Q: The target is the Arp2/3 complex 41 kDa subunit from Rhabditida.

Target sequence: MVQASVSPPVPHWELGIGSIACHAWNKDRTQIAVSPSNNEIHIFEKSGDCWRSIHILTEHDLLITGIDWAPDTNRIVSCSHDKNAFVWTFDPKQGQWKPELVWIRTKSGSNLCKVVTKRK

Starting minibinder: SYEEKVKKAQEKAEKIVRAEFKKITGSDDFEVFFNGPPLSPNEPFIALVKSKKGPYIFPAPAPIN

Backbone model:
Amino acid sequence: MVQASVSPPVPHWELGIGSIACHAWNKDRTQIAVSPSNNEIHIFEKSGDCWRSIHILTEHDLLITGIDWAPDTNRIVSCSHDKNAFVWTFDPKQGQWKPELVWIRTKSGSNLCKVVTKRK
Amino acid sequence: SYEEKVKKAQEKAEKIVRAEFKKITGSDDFEVFFNGPPLSPNEPFIALVKSKKGPYIFPAPAPIN
């Protein structure tokens, strides 16, 4: 019996956190920030062929509506239905992302992160 | 132009990712996102697939020529 040739499978990784509302990649694409349709931001890091959750950012009270990752400053901006935006800076001494509340003037949360990113 | 070569390569990568995700899950209910071309010519495109089953990351080889 002649077997049909089998194409090699395309490698992939399931993040395992349920559906997500928004995401952003860091500059070198070794980390990704995602929000699983709640008030949390999960940072995954590439480790070989796998992706591991290495941080969970929990400062917002409601659904995250946007995430952006500024490549030049390595800061993360997050926006939420709670009407807040945070700028997150990584503190290498503590190995943690530190939030700073930012006020912006917008009528909608959908464009909030991009406005904050341009100001910062 | 390089921009057109990237667009065509990304379209090929997207077809590969969509076919593979459908094969794995049996679903057509998903969205594919790319963060631009590979950072180096030897690296694959990286796709994020958003679905109700959660997100998947697919490196998809599609050379830019």

A: Every structure and binding effect here is predicted by computer rather than measured in a laboratory.

Q: What does F33L/N35D do to the binder?

A: It ranks about level with the start, which remains the incumbent. Leu33, on the first strand, hardly reaches the target's His23, where the larger phenylalanine rested. In the following loop, Asp35 gains a hydrogen bond to that histidine, while the binder's Lys50 loses its own. The gains and losses may cancel.

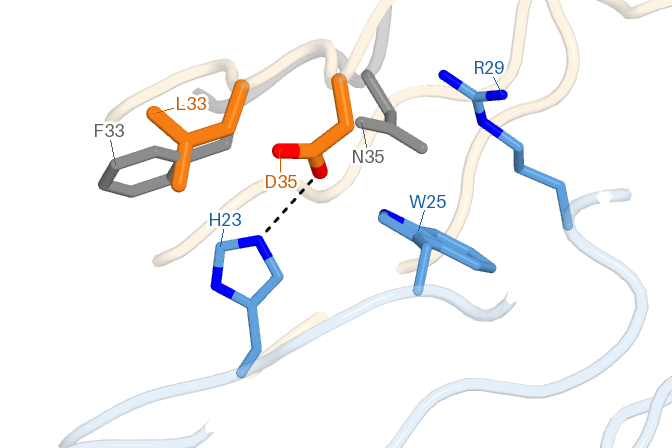
F33L/N35D near the target's His23, Trp25 and Arg29, with old side chains gray, new ones orange and target residues blue. Each close-up shows one of several predicted models, with close polar atoms joined by dashes; only those that persist from model to model count as bonds in the text.

Q: What about K50A, on the second strand?

A: That ranks lower and is dropped. Lysine lies against the target's Ile20 and His23 and hydrogen bonds to the latter. Alanine keeps only the Ile20 contact, so the lysine's reach and polar tip probably help.

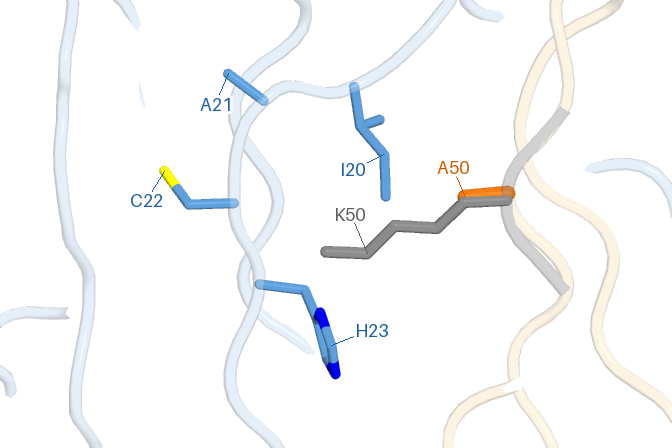
K50A beside the target's Ile20 and His23.

Q: How does Y56T/P59A, on the third strand, fare?

A: It falls far lower. Tyr56 lies along the target's His12 and Glu14, whereas threonine bonds with the backbone of the target's Leu15 and Gly18. Ala59 only grazes the target's Pro11, against which proline sat. The binder appears to slip out of position, though either mutation could be responsible.

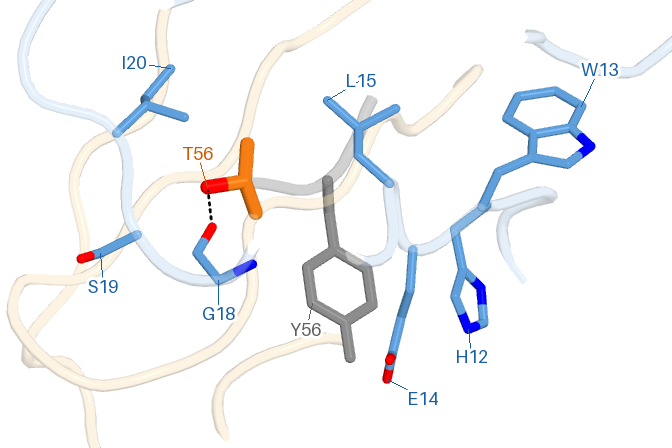
Y56T with the target's His12, Glu14, Leu15 and Gly18.

Q: And E20F/S51D?

A: This pair ranks far lower too. On the binder's helix, Glu20 touches the target's Val10, but phenylalanine moves to the target's His12, which loses contact with the binder's Ile24 and Tyr56. The ring may be displacing them. Loop position 51 scarcely meets the target either way, though the aspartate could still share the blame.

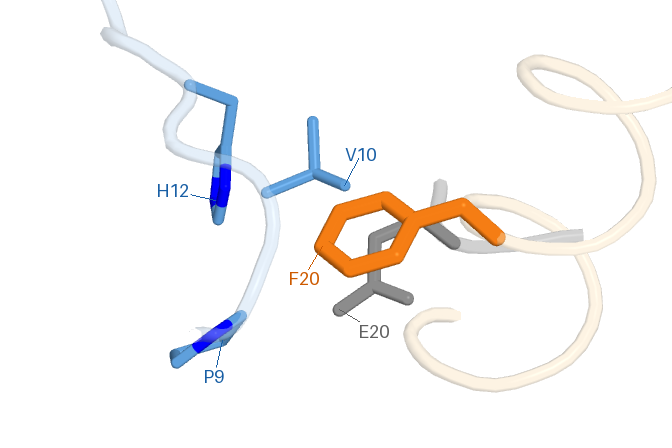
E20F near the target's Val10 and His12.

Q: What happens with G36E/P59A?

A: It ranks higher and becomes the incumbent. In the loop, Glu36 forms a salt bridge with the target's Arg29, replacing glycine's backbone hydrogen bond, although neighboring loop contacts are lost. Ala59 pairs its backbone with the target's Pro11 and touches Trp13 beyond it. Unlike proline, alanine has a backbone NH to donate, which plausibly extends the strand pairing. Neither mutation can be credited alone.

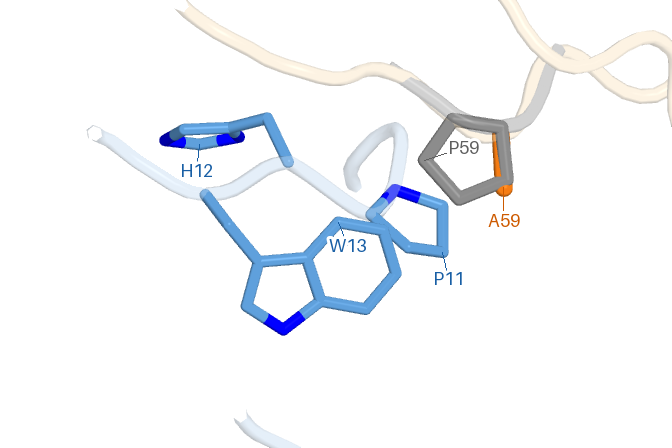
P59A alongside the target's Pro11, His12 and Trp13.

Q: Suppose two phenylalanines gain hydroxyls, in F33Y/F58Y?

A: The result ranks lower than the incumbent. Tyr33 still meets the target's His23, and Tyr58 adds the target's Val10 to its His12 contact. However, the binder's Tyr56 leaves His12, and its Ala59 no longer rests against the target's Pro11. Neither hydroxyl finds a hydrogen bond across the interface, so they may add bulk for little return.

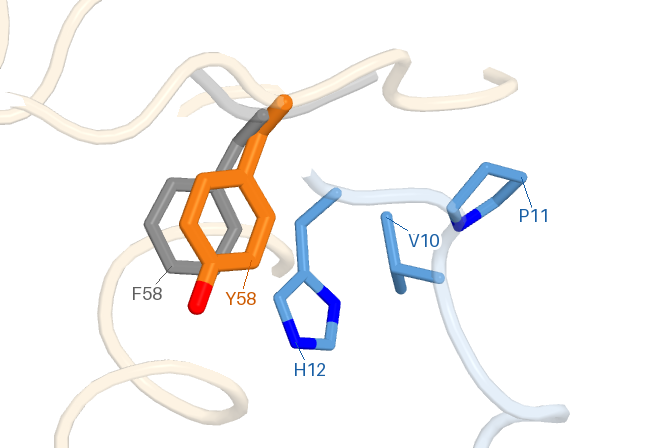
F58Y near the target's Val10, Pro11 and His12.

Q: Where does P55S land, just before the third strand?

A: Lower than the incumbent. Proline nestles among the target's Leu15, Ile17 and Ile20. Serine preserves the backbone bond to Leu15 and adds a hydrogen bond to the target's Gly18, but of those hydrophobic contacts it retains only Ile20. This greasy patch seems to suit the ring better.

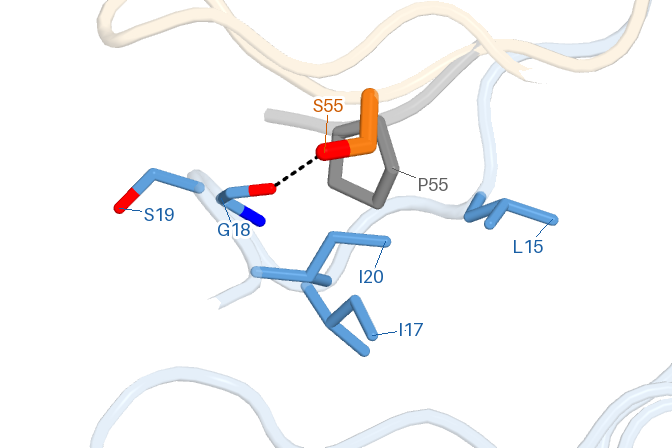
P55S among the target's Leu15, Ile17, Gly18 and Ile20.

Q: How about N35D by itself?

A: It ranks higher, giving a new incumbent. Asparagine leans against the target's Trp25 and Arg29. Aspartate stays against Trp25 and gains a hydrogen bond to it. A carboxylate is a good acceptor for tryptophan's ring NH, and the nearby arginine may also favor a negative charge. This time the gain belongs to a single mutation.

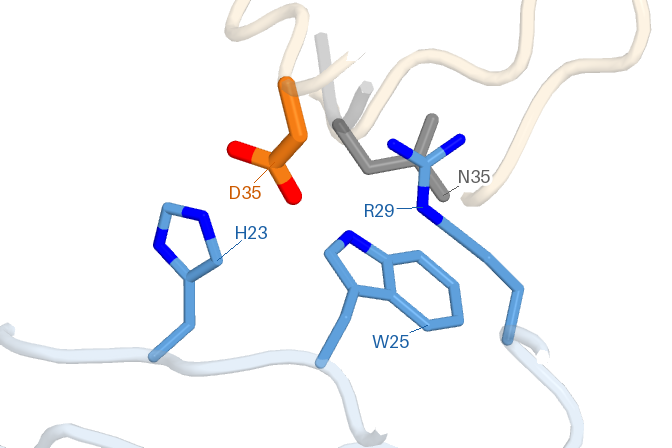
N35D with the target's His23, Trp25 and Arg29.

Q: What does I57Y do, in the middle of the third strand?

A: It ranks far lower, and the prediction cannot place the binder reliably. Ile57 pairs its backbone with the target's Trp13 and sets its side chain among the target's Trp13, Leu15, Trp25 and Trp51. Tyrosine is probably a poor fit for that hydrophobic pocket, though there are no dependable new contacts to show why.

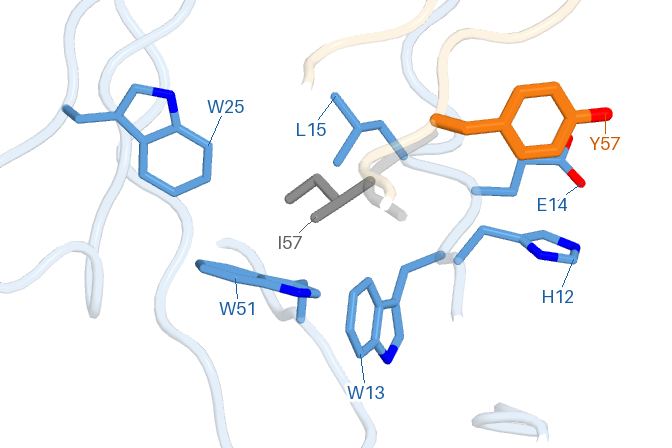
I57Y with the target's Trp13, Leu15, Trp25 and Trp51.

Q: And I57H/P61I?

A: Again the variant ranks far lower, with its placement uncertain. Histidine would bring a flat, polar ring to the same pocket, while the binder's Pro61, in a loop, only brushes the target's Val10. That makes position 57 the likelier cause, although the pair is not separated.

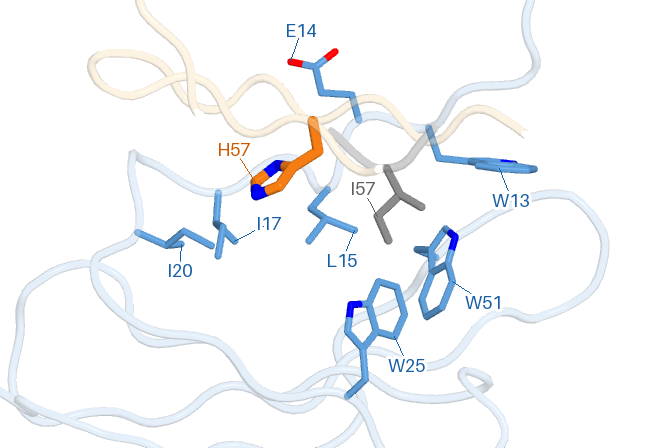
I57H laid onto the earlier design's pose, near the target's Trp13, Leu15, Trp25 and Trp51.

Q: What comes of S51T?

A: The ranking is essentially unchanged, and the incumbent stays. Both serine and threonine just skim the target's Ser19, so the extra methyl has little to engage. The binder's Tyr56 loses contact with the target's His12 without evident cost.

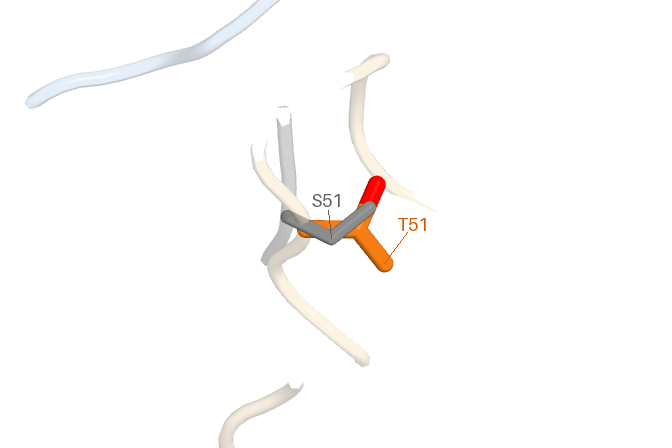
S51T, with no target residue close enough to be drawn.

Q: How does P55I compare?

A: It comes out far lower. Isoleucine keeps the backbone bond and side-chain contact with the target's Leu15, but trades the target's Ile17 and Ile20 for Gly18 and Ser19. Since serine also ranks lower here, proline's compact shape and constrained backbone probably matter beyond hydrophobicity.

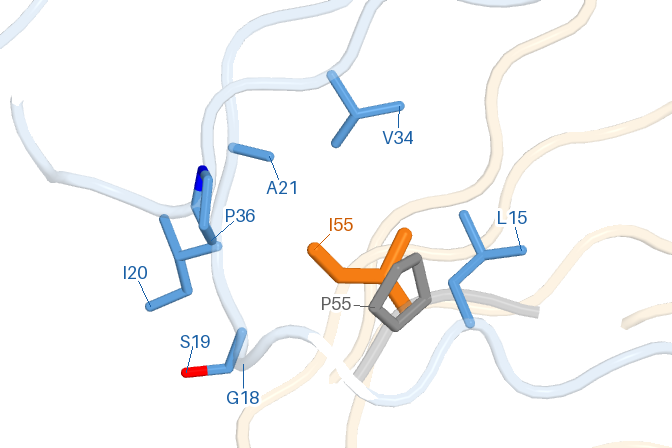
P55I near the target's Leu15, Gly18, Ser19 and Ile20.

Q: What about Y56F/F58W/A60K, all on the third strand?

A: They rank far lower, and no trustworthy binding arrangement emerges. In the incumbent, Tyr56 and Phe58 both meet the target's His12, while Ala60 has little contact. The mutations remove a hydroxyl, enlarge a ring and add a positive charge, and the contacts cannot tell which does the damage.

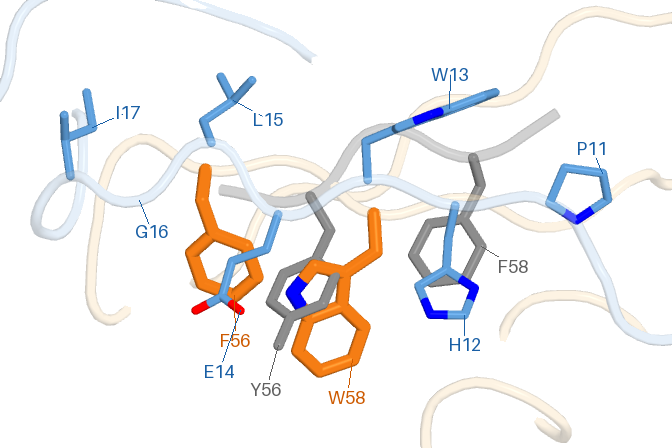
Y56F/F58W laid onto the earlier design's pose, beside the target's His12, Trp13 and Glu14.

Q: What is the outcome of F33L/E36G/A59E?

A: The trio ranks higher and takes over as incumbent. Glu59 keeps alanine's backbone pairing and adds a salt bridge to the target's Lys46. The restored Gly36 has almost no contact with the target's Arg29, but the binder's Asp35 now forms a salt bridge there, giving up its hydrogen bond to the target's Trp25. Leu33 and the binder's Lys50 both fall away from the target's His23. The charge pairs plausibly outweigh these losses, though no mutation is isolated.

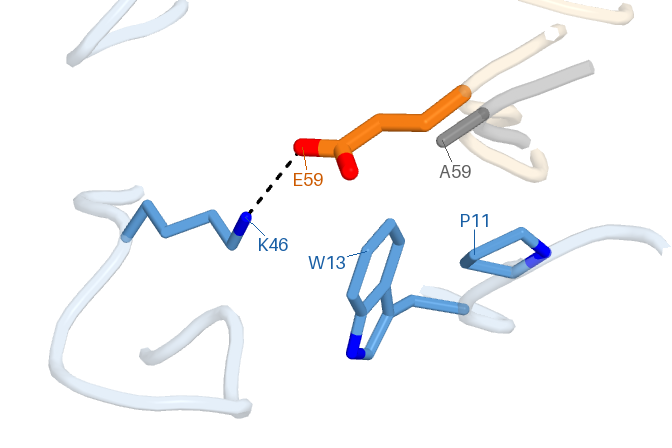
A59E with the target's Pro11, Trp13 and Lys46.

Q: How does K23N/I57L do?

A: It ranks lower and is not kept. The binder's helix position 23 has no lasting target contact with either residue. Leu57 retains the backbone bond to the target's Trp13, but its side chain leaves that residue and reaches the target's Ile32. Isoleucine's branching may fit the strand and pocket better, although an effect of Asn23 on the helix remains possible.

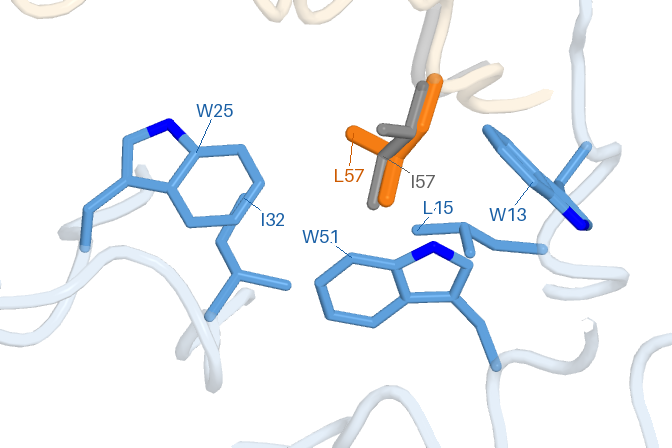
I57L among the target's Trp13, Leu15, Trp25, Ile32 and Trp51.

Q: And L33V/P61R?

A: It ranks about the same, leaving the incumbent in place. Val33 sits closer against the target's His23 than leucine does, and the binder's Asp35 and Lys50 hydrogen bond to that histidine. Asp35 also regains its bond to the target's Trp25 but loses the salt bridge with the target's Arg29, apparently an even trade. Position 61 stays clear of the target.

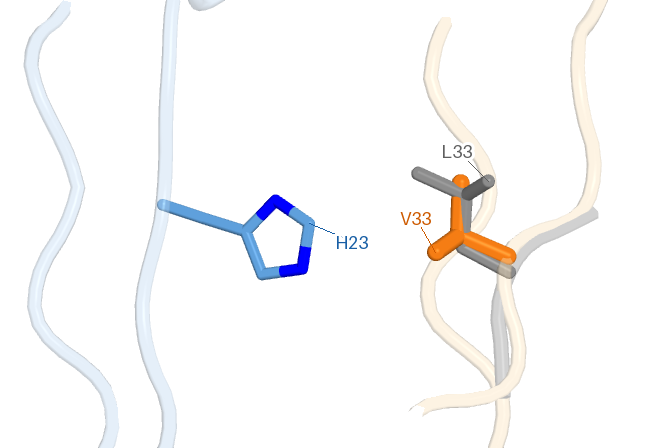
L33V beside the target's His23.

Q: Which design is best overall?

A: The incumbent from the F33L/E36G/A59E round. It carries F33L/N35D/P59E relative to the start and ranks far higher than that design, with a confidently predicted interface.

Its sequence: SYEEKVKKAQEKAEKIVRAEFKKITGSDDFEVLFDGPPLSPNEPFIALVKSKKGPYIFEAPAPIN

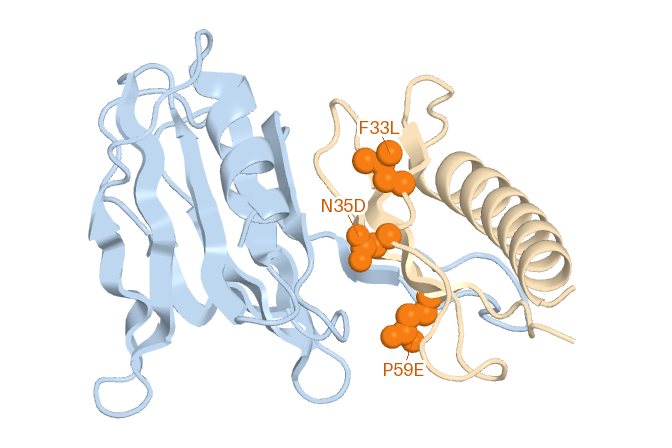
The final complex, with the target pale blue, the binder pale orange and side chains that differ from the start as orange spheres.

Q: So what does this target want from a binder?

A: The predictions favor a strand whose backbone pairs with the target's Pro11, Trp13 and Leu15, through binder positions 59, 57 and 55. They favor proline at 55 against a hydrophobic patch, isoleucine at 57 in the tryptophan-lined pocket, and Tyr56 and Phe58 beside the target's His12. The binder's Ile46 and Leu48 supply further hydrophobic contact, while its Lys50 does better than alanine.

Around that core, the best model places acids near the target's positive charges: Asp35 by the target's Arg29, and Glu59 by the target's Lys46. Only the aspartate's benefit is shown in isolation. Binder positions 33, 51 and 61 appear to tolerate some change.

The predictions argue against replacing Pro55 with serine or isoleucine, or putting a ring at 57. Changes to the aromatics at 56 and 58, or a bulky residue at binder position 20, also look risky, though that evidence comes only from combined mutations.